The target is L-fucose mutarotase from the Colletotrichum graminicola species complex: MTLKGISPVISPDLLKILAQMGQGDEIVLGDAHFPAHSLCPPHVPILRADGITISRLLAGITPLLDLDNSGVPVVMIEPAKNDTYDASVEDDFRFSLKYDGEVAKTDRAAFYGRAKKAYAIVVTGENRKYSSVILKKGASSPYPKRKSNQTSHL

The starting binder is a nanobody: QVQLVESGGGSVQAGGSLRLSCAASGYTSNLAIIGWFRQAPGKEREGVAALILKSDNPYYADSVKGRFTVSLDNAKNTVYLQMNSLKPEDTALYYCAAEVRVAKKEGVVIVRQYWGQGTQVTVSA

The predicted pose of the binder on its target:
Amino acid sequence: MTLKGISPVISPDLLKILAQMGQGDEIVLGDAHFPAHSLCPPHVPILRADGITISRLLAGITPLLDLDNSGVPVVMIEPAKNDTYDASVEDDFRFSLKYDGEVAKTDRAAFYGRAKKAYAIVVTGENRKYSSVILKKGASSPYPKRKSNQTSHL
Amino acid sequence: QVQLVESGGGSVQAGGSLRLSCAASGYTSNLAIIGWFRQAPGKEREGVAALILKSDNPYYADSVKGRFTVSLDNAKNTVYLQMNSLKPEDTALYYCAAEVRVAKKEGVVIVRQYWGQGTQVTVSA
């Protein structure tokens, strides 16, 4: 998509979804292994962002989506005990989201249970373990976001 | 309320070694992850090495496996990054970071991140 001020990673369908989501609605960015089609009811839109990492997609979404600030708007899967994984995934997401708040982590079954109730699912080309993420939309501001959610820029 | 203070950065020639230290205060048994990130000029910040406290296996980025070792001294509340066989590509600002479990409710774990100020590592050819 080639609109001024909109990242090219944002497809027309994704832009439509982001614009239509209301406060409290959730969007899921699934890694390459996320079982969107088998998990979700037919009415949940499933979009594809093949070859795009979740971090790149988040960077495009961030200026278009206000996160919920009444609870914890970022949900990820809790890694299994004694598993090794890329510990930078969460930080990459925080950086792309410009988000320094709390993150909720759930087991896989609870994550999938929440994800199938989402407004939409985006299946991405992300290959790192435990990288699927749920975002909860907050109240929209008619003006650009301020930097109130930022912490360390280092 | 976790405070992280890095030290041990500096300049070294390729093939050399450095040991970074991160003194942690204010945290206790709630620590989930502690480790090191780096950011080179013009590049995105990347994870380098981390101790995942529920795991016997540290995380290492592919680019540093076999060269860097992360360890924790519980008595001093200090995490170390031993960097051997340094390359010019390792030049970056190195940050200590910690993830802390701040709550658990109905099987949902809530985490928060804390960051140090960073320490510069420069590796000359």
């Amino acid at each position: 998509m080639t609109l001024k001020g909109i990242s090219p990673v944002i497809s027309p369908d994704l832009l439509k979804i982001l614009a239509q989501m209301g406060q409290g609605d959730e969007i899921v960015l699934g890694d390459a292994h996320f079982p969107a089609h088998s998990l979700c009811p037919p009415h949940v839109p499933i979009l594809r962002a093949d070859g795009i990492t979740i971090s790149r997609l988040l960077a495009g979404i961030t200026p278009l989506l206000d996160l919920d600030n009444s609870g914890v708007p970022v949900v990820m899967i809790e890694p299994a005990k004694n598993d090794t994984y890329d510990a930078s995934v969460e930080d990459d997401f925080r950086f792309s989201l410009k988000y320094d708040g709390e993150v909720a982590k759930t087991d896989r079954a609870a994550f999938y249970g929440r994800a199938k109730k989402a407004y939409a699912i985006v299946v991405t080309g992300e290959n790192r373990k435990y990288s699927s993420v749920i975002l909860k939309k907050g109240a929209s501001s008619p003006y650009p976001k301020r930097k109130s959610n930022q912490t360390s820029h280092l | 309320q976790v405070q992280l203070v890095e030290s041990g950065g500096g300049s070294v020639q390729a093939g050399g070694s450095l040991r970074l230290s991160c003194a942690a205060s204010g945290y206790t048994s709630n620590l989930a992850i502690i480790g090191w990130f780096r950011q080179a000029p013009g590049k995105e910040r990347e994870g380098v090495a981390a101790l995942i406290l529920k795991s016997d296996n540290p995380y290492y980025a592919d680019s540093v496996k076999g060269r860097f070792t992360v360890s924790l001294d519980n008595a001093k509340n200090t995490v170390y990054l031993q960097m051997n066989s340094l390359k010019p590509e390792d030049t970056a600002l190195y940050y200590c970071a910690a993830e802390v479990r701040v709550a658990k409710k109905e099987g949902v774990v809530i985490v928060r991140q804390y960051w140090g100020q960073g320490t510069q590592v420069t590796v000359s050819a």

The site runs from a target loop, E78 to A87, through a helix bearing E90, D91 and R94, to a strand, V103 to T106. The binder's CDR2 lies against the loop, its framework meets the helix, and its CDR3 pairs with the strand. Residues are numbered sequentially along each chain, not by an antibody scheme. All structures, and all verdicts on binding, are computed rather than measured. Each design mutates the best one so far, called the baseline.

V109I, in CDR3, leaves the binder's predicted hold on the target far looser than that of the starting design. V109 makes a backbone-to-backbone hydrogen bond with target K105, whereas the variant has no reliable docked arrangement. Isoleucine can offer the same backbone bond, so the contacts do not explain the loss.

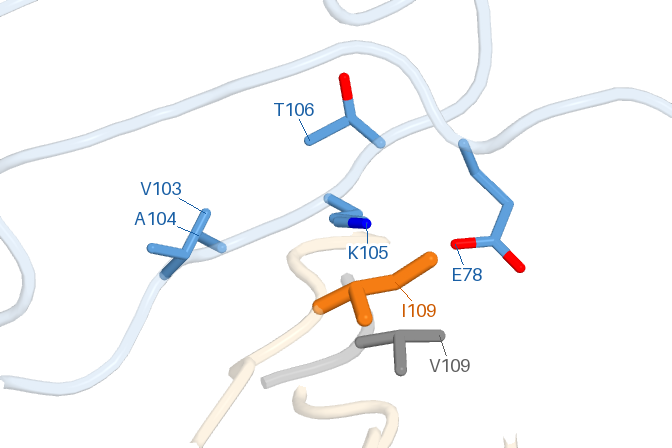
V109I overlaid on the baseline near target E78 and V103 to T106, with the old side chain gray, the new one orange and target residues blue. In every panel, a dashed line is a polar contact in that particular model; some don't hold up in repeat predictions, and the text doesn't count them.

The K54R variant, mutated in CDR2, is predicted to engage the target more strongly than the baseline does. Lysine forms a salt bridge with target E78 and a backbone hydrogen bond with target N82. Arginine keeps both, packs against E78 and K81, and hydrogen-bonds to the backbone of P79. Its broad guanidinium group probably serves the acid and the loop backbone together. K54R joins the baseline.

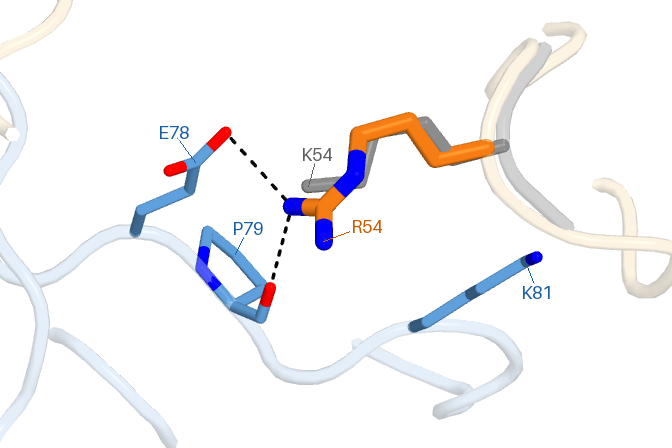
K54R with target E78, P79 and K81.

What N57S with V109I does, in the model, is sharply reduce binding. N57 of CDR2 only grazes target N82 and T84, while V109 bonds to the target strand. The variant finds no dependable position, and the serine's share in that cannot be separated from the isoleucine's.

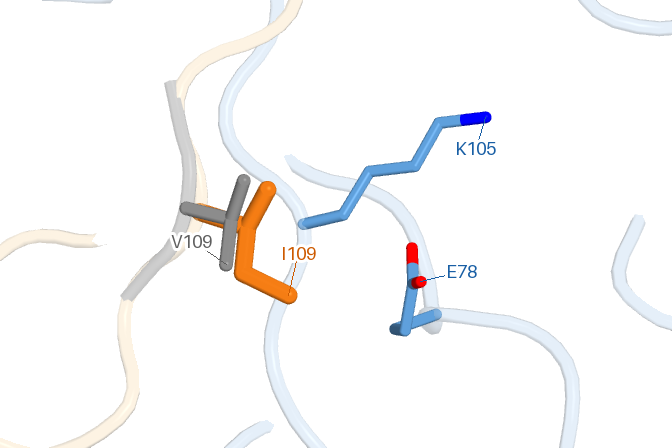
V109I with target E78 and K105.

The predicted affinity of the E99K and Q113R variant comes out far behind the baseline's. In CDR3, E99 forms a salt bridge with target K105, despite lying near the like charge of target E90, and Q113 rests on target R94. The mutated binder docks differently: both new side chains pair with target D100, and K99 also hydrogen-bonds to the backbone of target L154. Positive charges facing K105 and R94 plausibly disfavor the original placement.

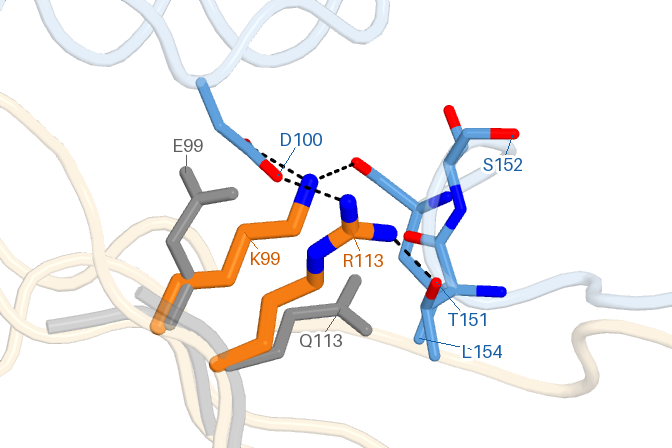
E99K and Q113R, with the baseline binder overlaid, near target D100, T151, S152 and L154.

V109I alone, now alongside R54, leaves the modelled hold much looser than the baseline's. Where valine bonds to the backbone of target K105, the isoleucine variant again yields no credible complex. Arginine at 54 is evidently not enough to accommodate it.

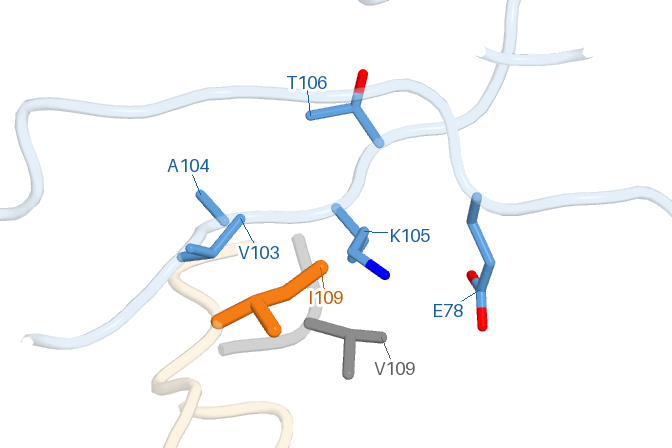
V109I overlaid on the baseline near target E78 and V103 to T106.

The S55E variant is expected to engage the target far less strongly than the baseline. This CDR2 serine packs against target N82 and hydrogen-bonds to the backbone of D83; with glutamate, no convincing binding mode emerges. A longer, negative side chain may fit poorly against a loop that already carries acids.

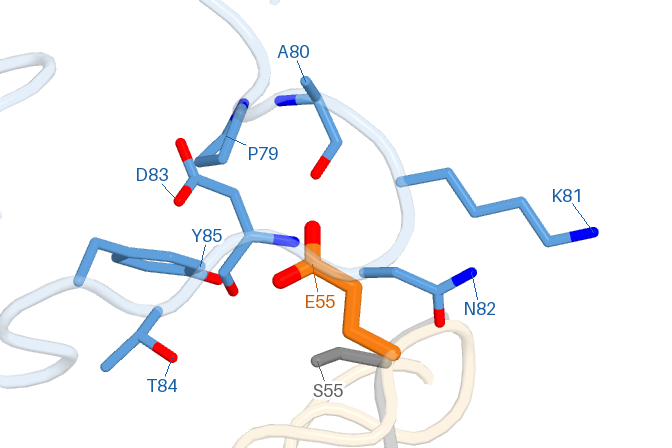
S55E overlaid on the baseline beside target P79 to Y85.

The computed effect of K105L, in the binder's CDR3, is a steep drop in binding. This lysine, distinct from target K105, has no steady contact with the target, yet the leucine variant has no well-defined placement. The contacts offer no explanation, though an effect on the shape of CDR3 is possible.

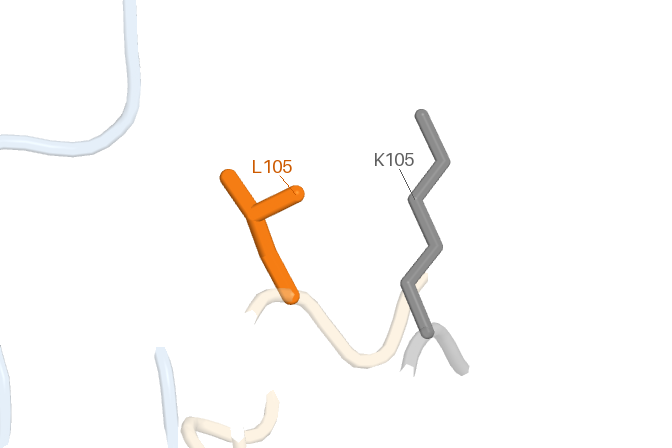
The binder's K105L overlaid on the baseline, with no target residue close enough to be drawn.

For I52T, in CDR2, predicted affinity comes out behind the baseline's. Isoleucine packs against target Y85 and A87, but threonine reaches only Y85. Nearby, binder R54 loses its backbone bond to target N82, and binder S55 loses its contacts with N82 and D83. The larger, nonpolar side chain seems to seat this whole stretch of CDR2.

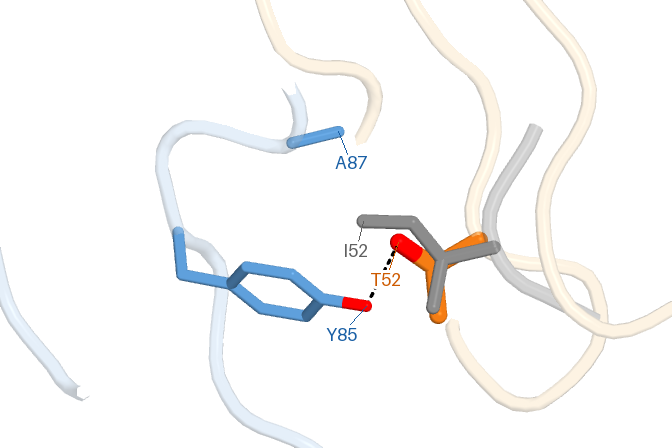
I52T with target Y85 and A87.

V108P leaves the predicted grip far weaker than the baseline's. V108 of CDR3 lies on target A104 and T106, and the proline variant settles into no reliable position. Proline restricts the backbone and lacks an amide hydrogen, which may distort the adjoining segment that pairs with the target strand.

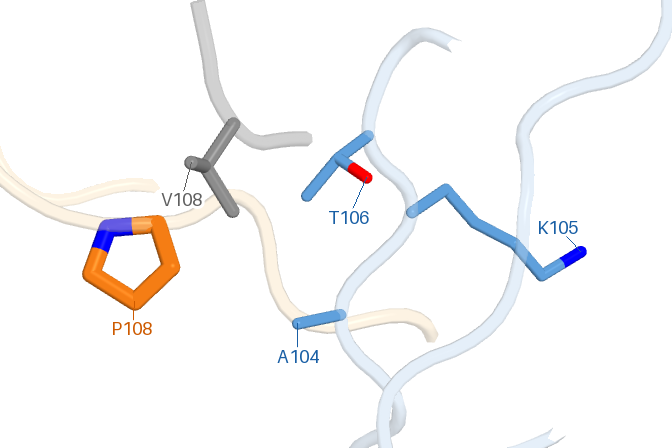
V108P overlaid on the baseline near target A104, K105 and T106.

The variant carrying E99H and Q113D is computed to engage the target much less strongly than the baseline. Histidine removes the charge that pairs with target K105, and aspartate replaces the glutamine lying on target R94. No trustworthy complex results. An acid might seem suited to R94, but target E90 and D91 share that helix, and the paired mutations cannot be judged separately.

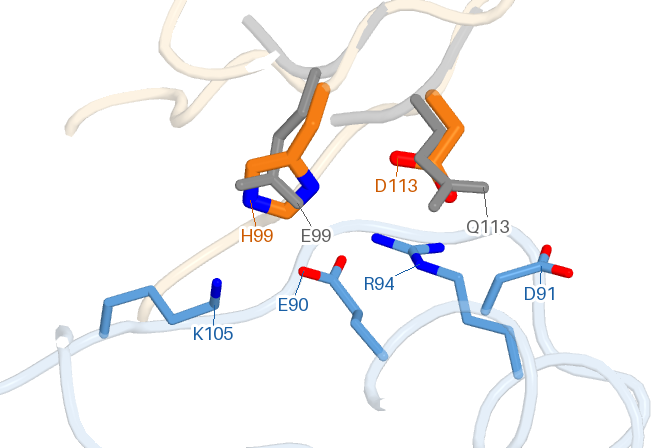
E99H and Q113D overlaid on the baseline near target E90, D91, R94 and K105.

What D56Y does, by prediction, is greatly reduce binding. D56 of CDR2 merely brushes target N82, yet with tyrosine the binder has no clear placement. So faint a contact does not account for the result; aspartate may instead help to shape the CDR2 turn.

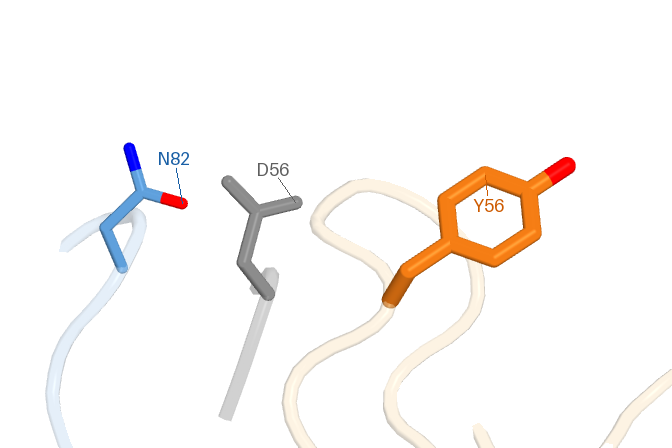
D56Y overlaid on the baseline near target N82.

The expected affinity of the R112D variant falls far behind the baseline's. R112 of CDR3 packs against target E102 and forms a salt bridge with it, while the aspartate variant does not dock convincingly. Reversing the charge probably turns that attraction into repulsion.

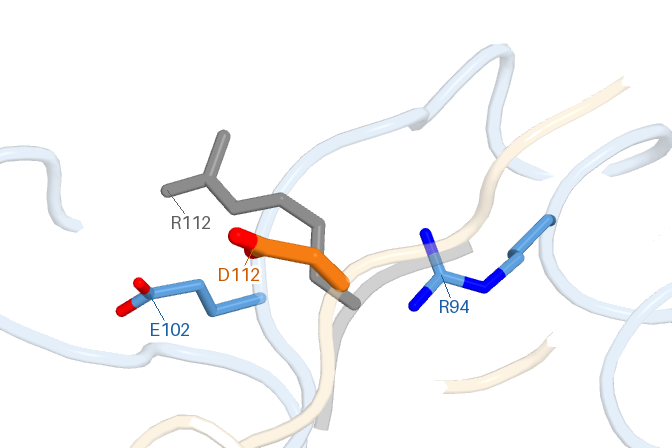
R112D overlaid on the baseline near target R94 and E102.

Together, S55N and N57A leave the modelled hold looser than the baseline's. Like serine, N55 packs against target N82 and bonds to the backbone of D83, and it adds a bond to the backbone of N82. However, A57 gives up the light touch on target N82 and T84, and binder R54 loses its backbone bond to N82. The new bond may come at the expense of the old, though neither mutation is isolated.

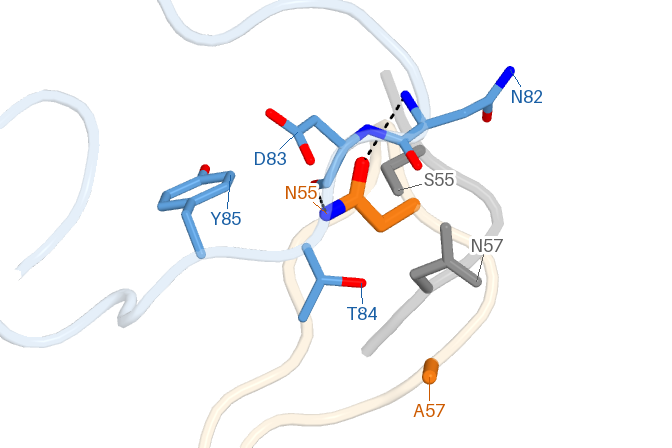
S55N and N57A with target N82, D83, T84 and Y85.

The variant with V108M and V109I is predicted to engage the target more strongly than the baseline does. M108 retains the contact with target A104 but drops that with T106. I109 preserves the backbone bond to target K105 and now packs against target E78, while binder R54 stops packing on E78 but keeps its salt bridge. Since V109I alone fares badly, the flexible methionine may let the isoleucine settle. V108M is untested alone, so the gain belongs to the pair, and both join the baseline.

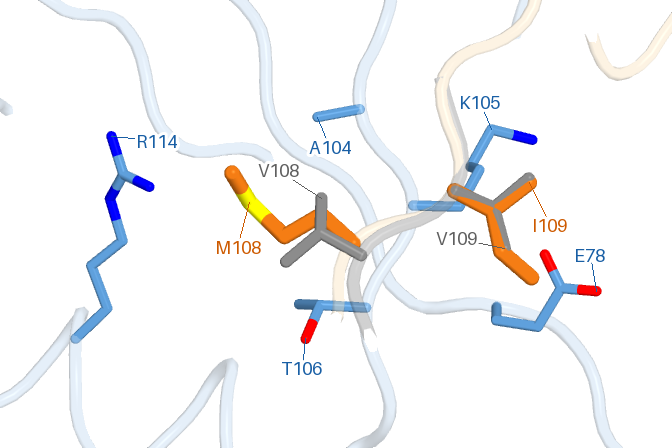
V108M and V109I with target E78, A104, K105, T106 and R114.

On this baseline, the computed effect of E99K with Q113R is a large reduction in binding. The salt bridge to target K105 and the packing on target R94 give way to a different docking, in which K99 packs and pairs with target D100 and R113 only skims it. A salt bridge elsewhere apparently cannot replace the original fit.

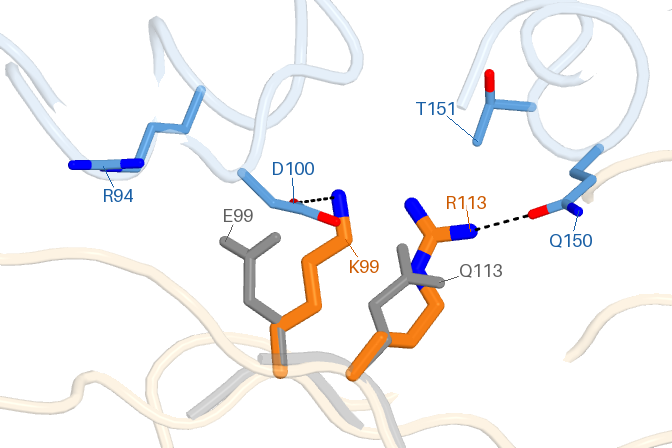
E99K and Q113R, with the baseline binder overlaid, near target R94, D100, Q150 and T151.

The best design carries K54R, V108M and V109I. Its interface is modelled with confidence, and its predicted binding is far better than that of the starting design: QVQLVESGGGSVQAGGSLRLSCAASGYTSNLAIIGWFRQAPGKEREGVAALILRSDNPYYADSVKGRFTVSLDNAKNTVYLQMNSLKPEDTALYYCAAEVRVAKKEGMIIVRQYWGQGTQVTVSA

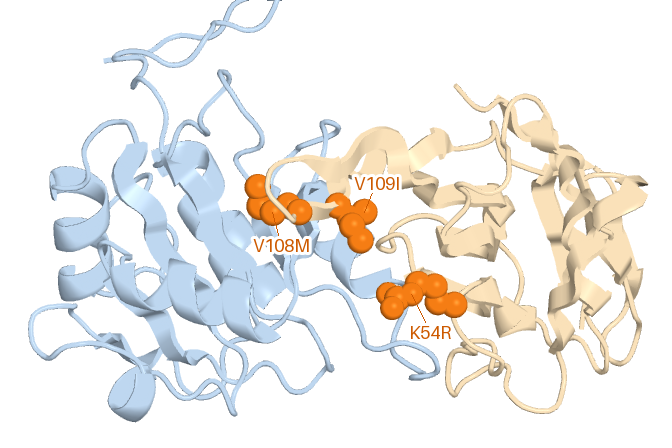
The final complex, with the target pale blue, the binder pale orange and the mutated side chains as orange spheres.

Along the target loop, the predictions favor arginine at binder position 54 to meet E78 and the P79 backbone, a nonpolar isoleucine at 52 against Y85, and a small serine at 55. Along the target strand, they favor a hydrophobic CDR3 segment that pairs backbones through 109 and 111, with isoleucine at 109 accompanied by methionine at 108. Charges should stay complementary, with binder E99 facing target K105 and binder R112 facing target E102, while binder Q113 rests on target R94. Binder F37, R45 and W115 at target D91, Y59 at target D86 and R101 at target E78 also carry the modelled interface, but remain untested.

The predictions disfavor threonine at binder position 52, proline at 108, V109I alone, acids at 55 or 112, and both paired replacements of E99 and Q113. They also favor keeping the binder's D56 and K105, even though these make little or no contact with the target.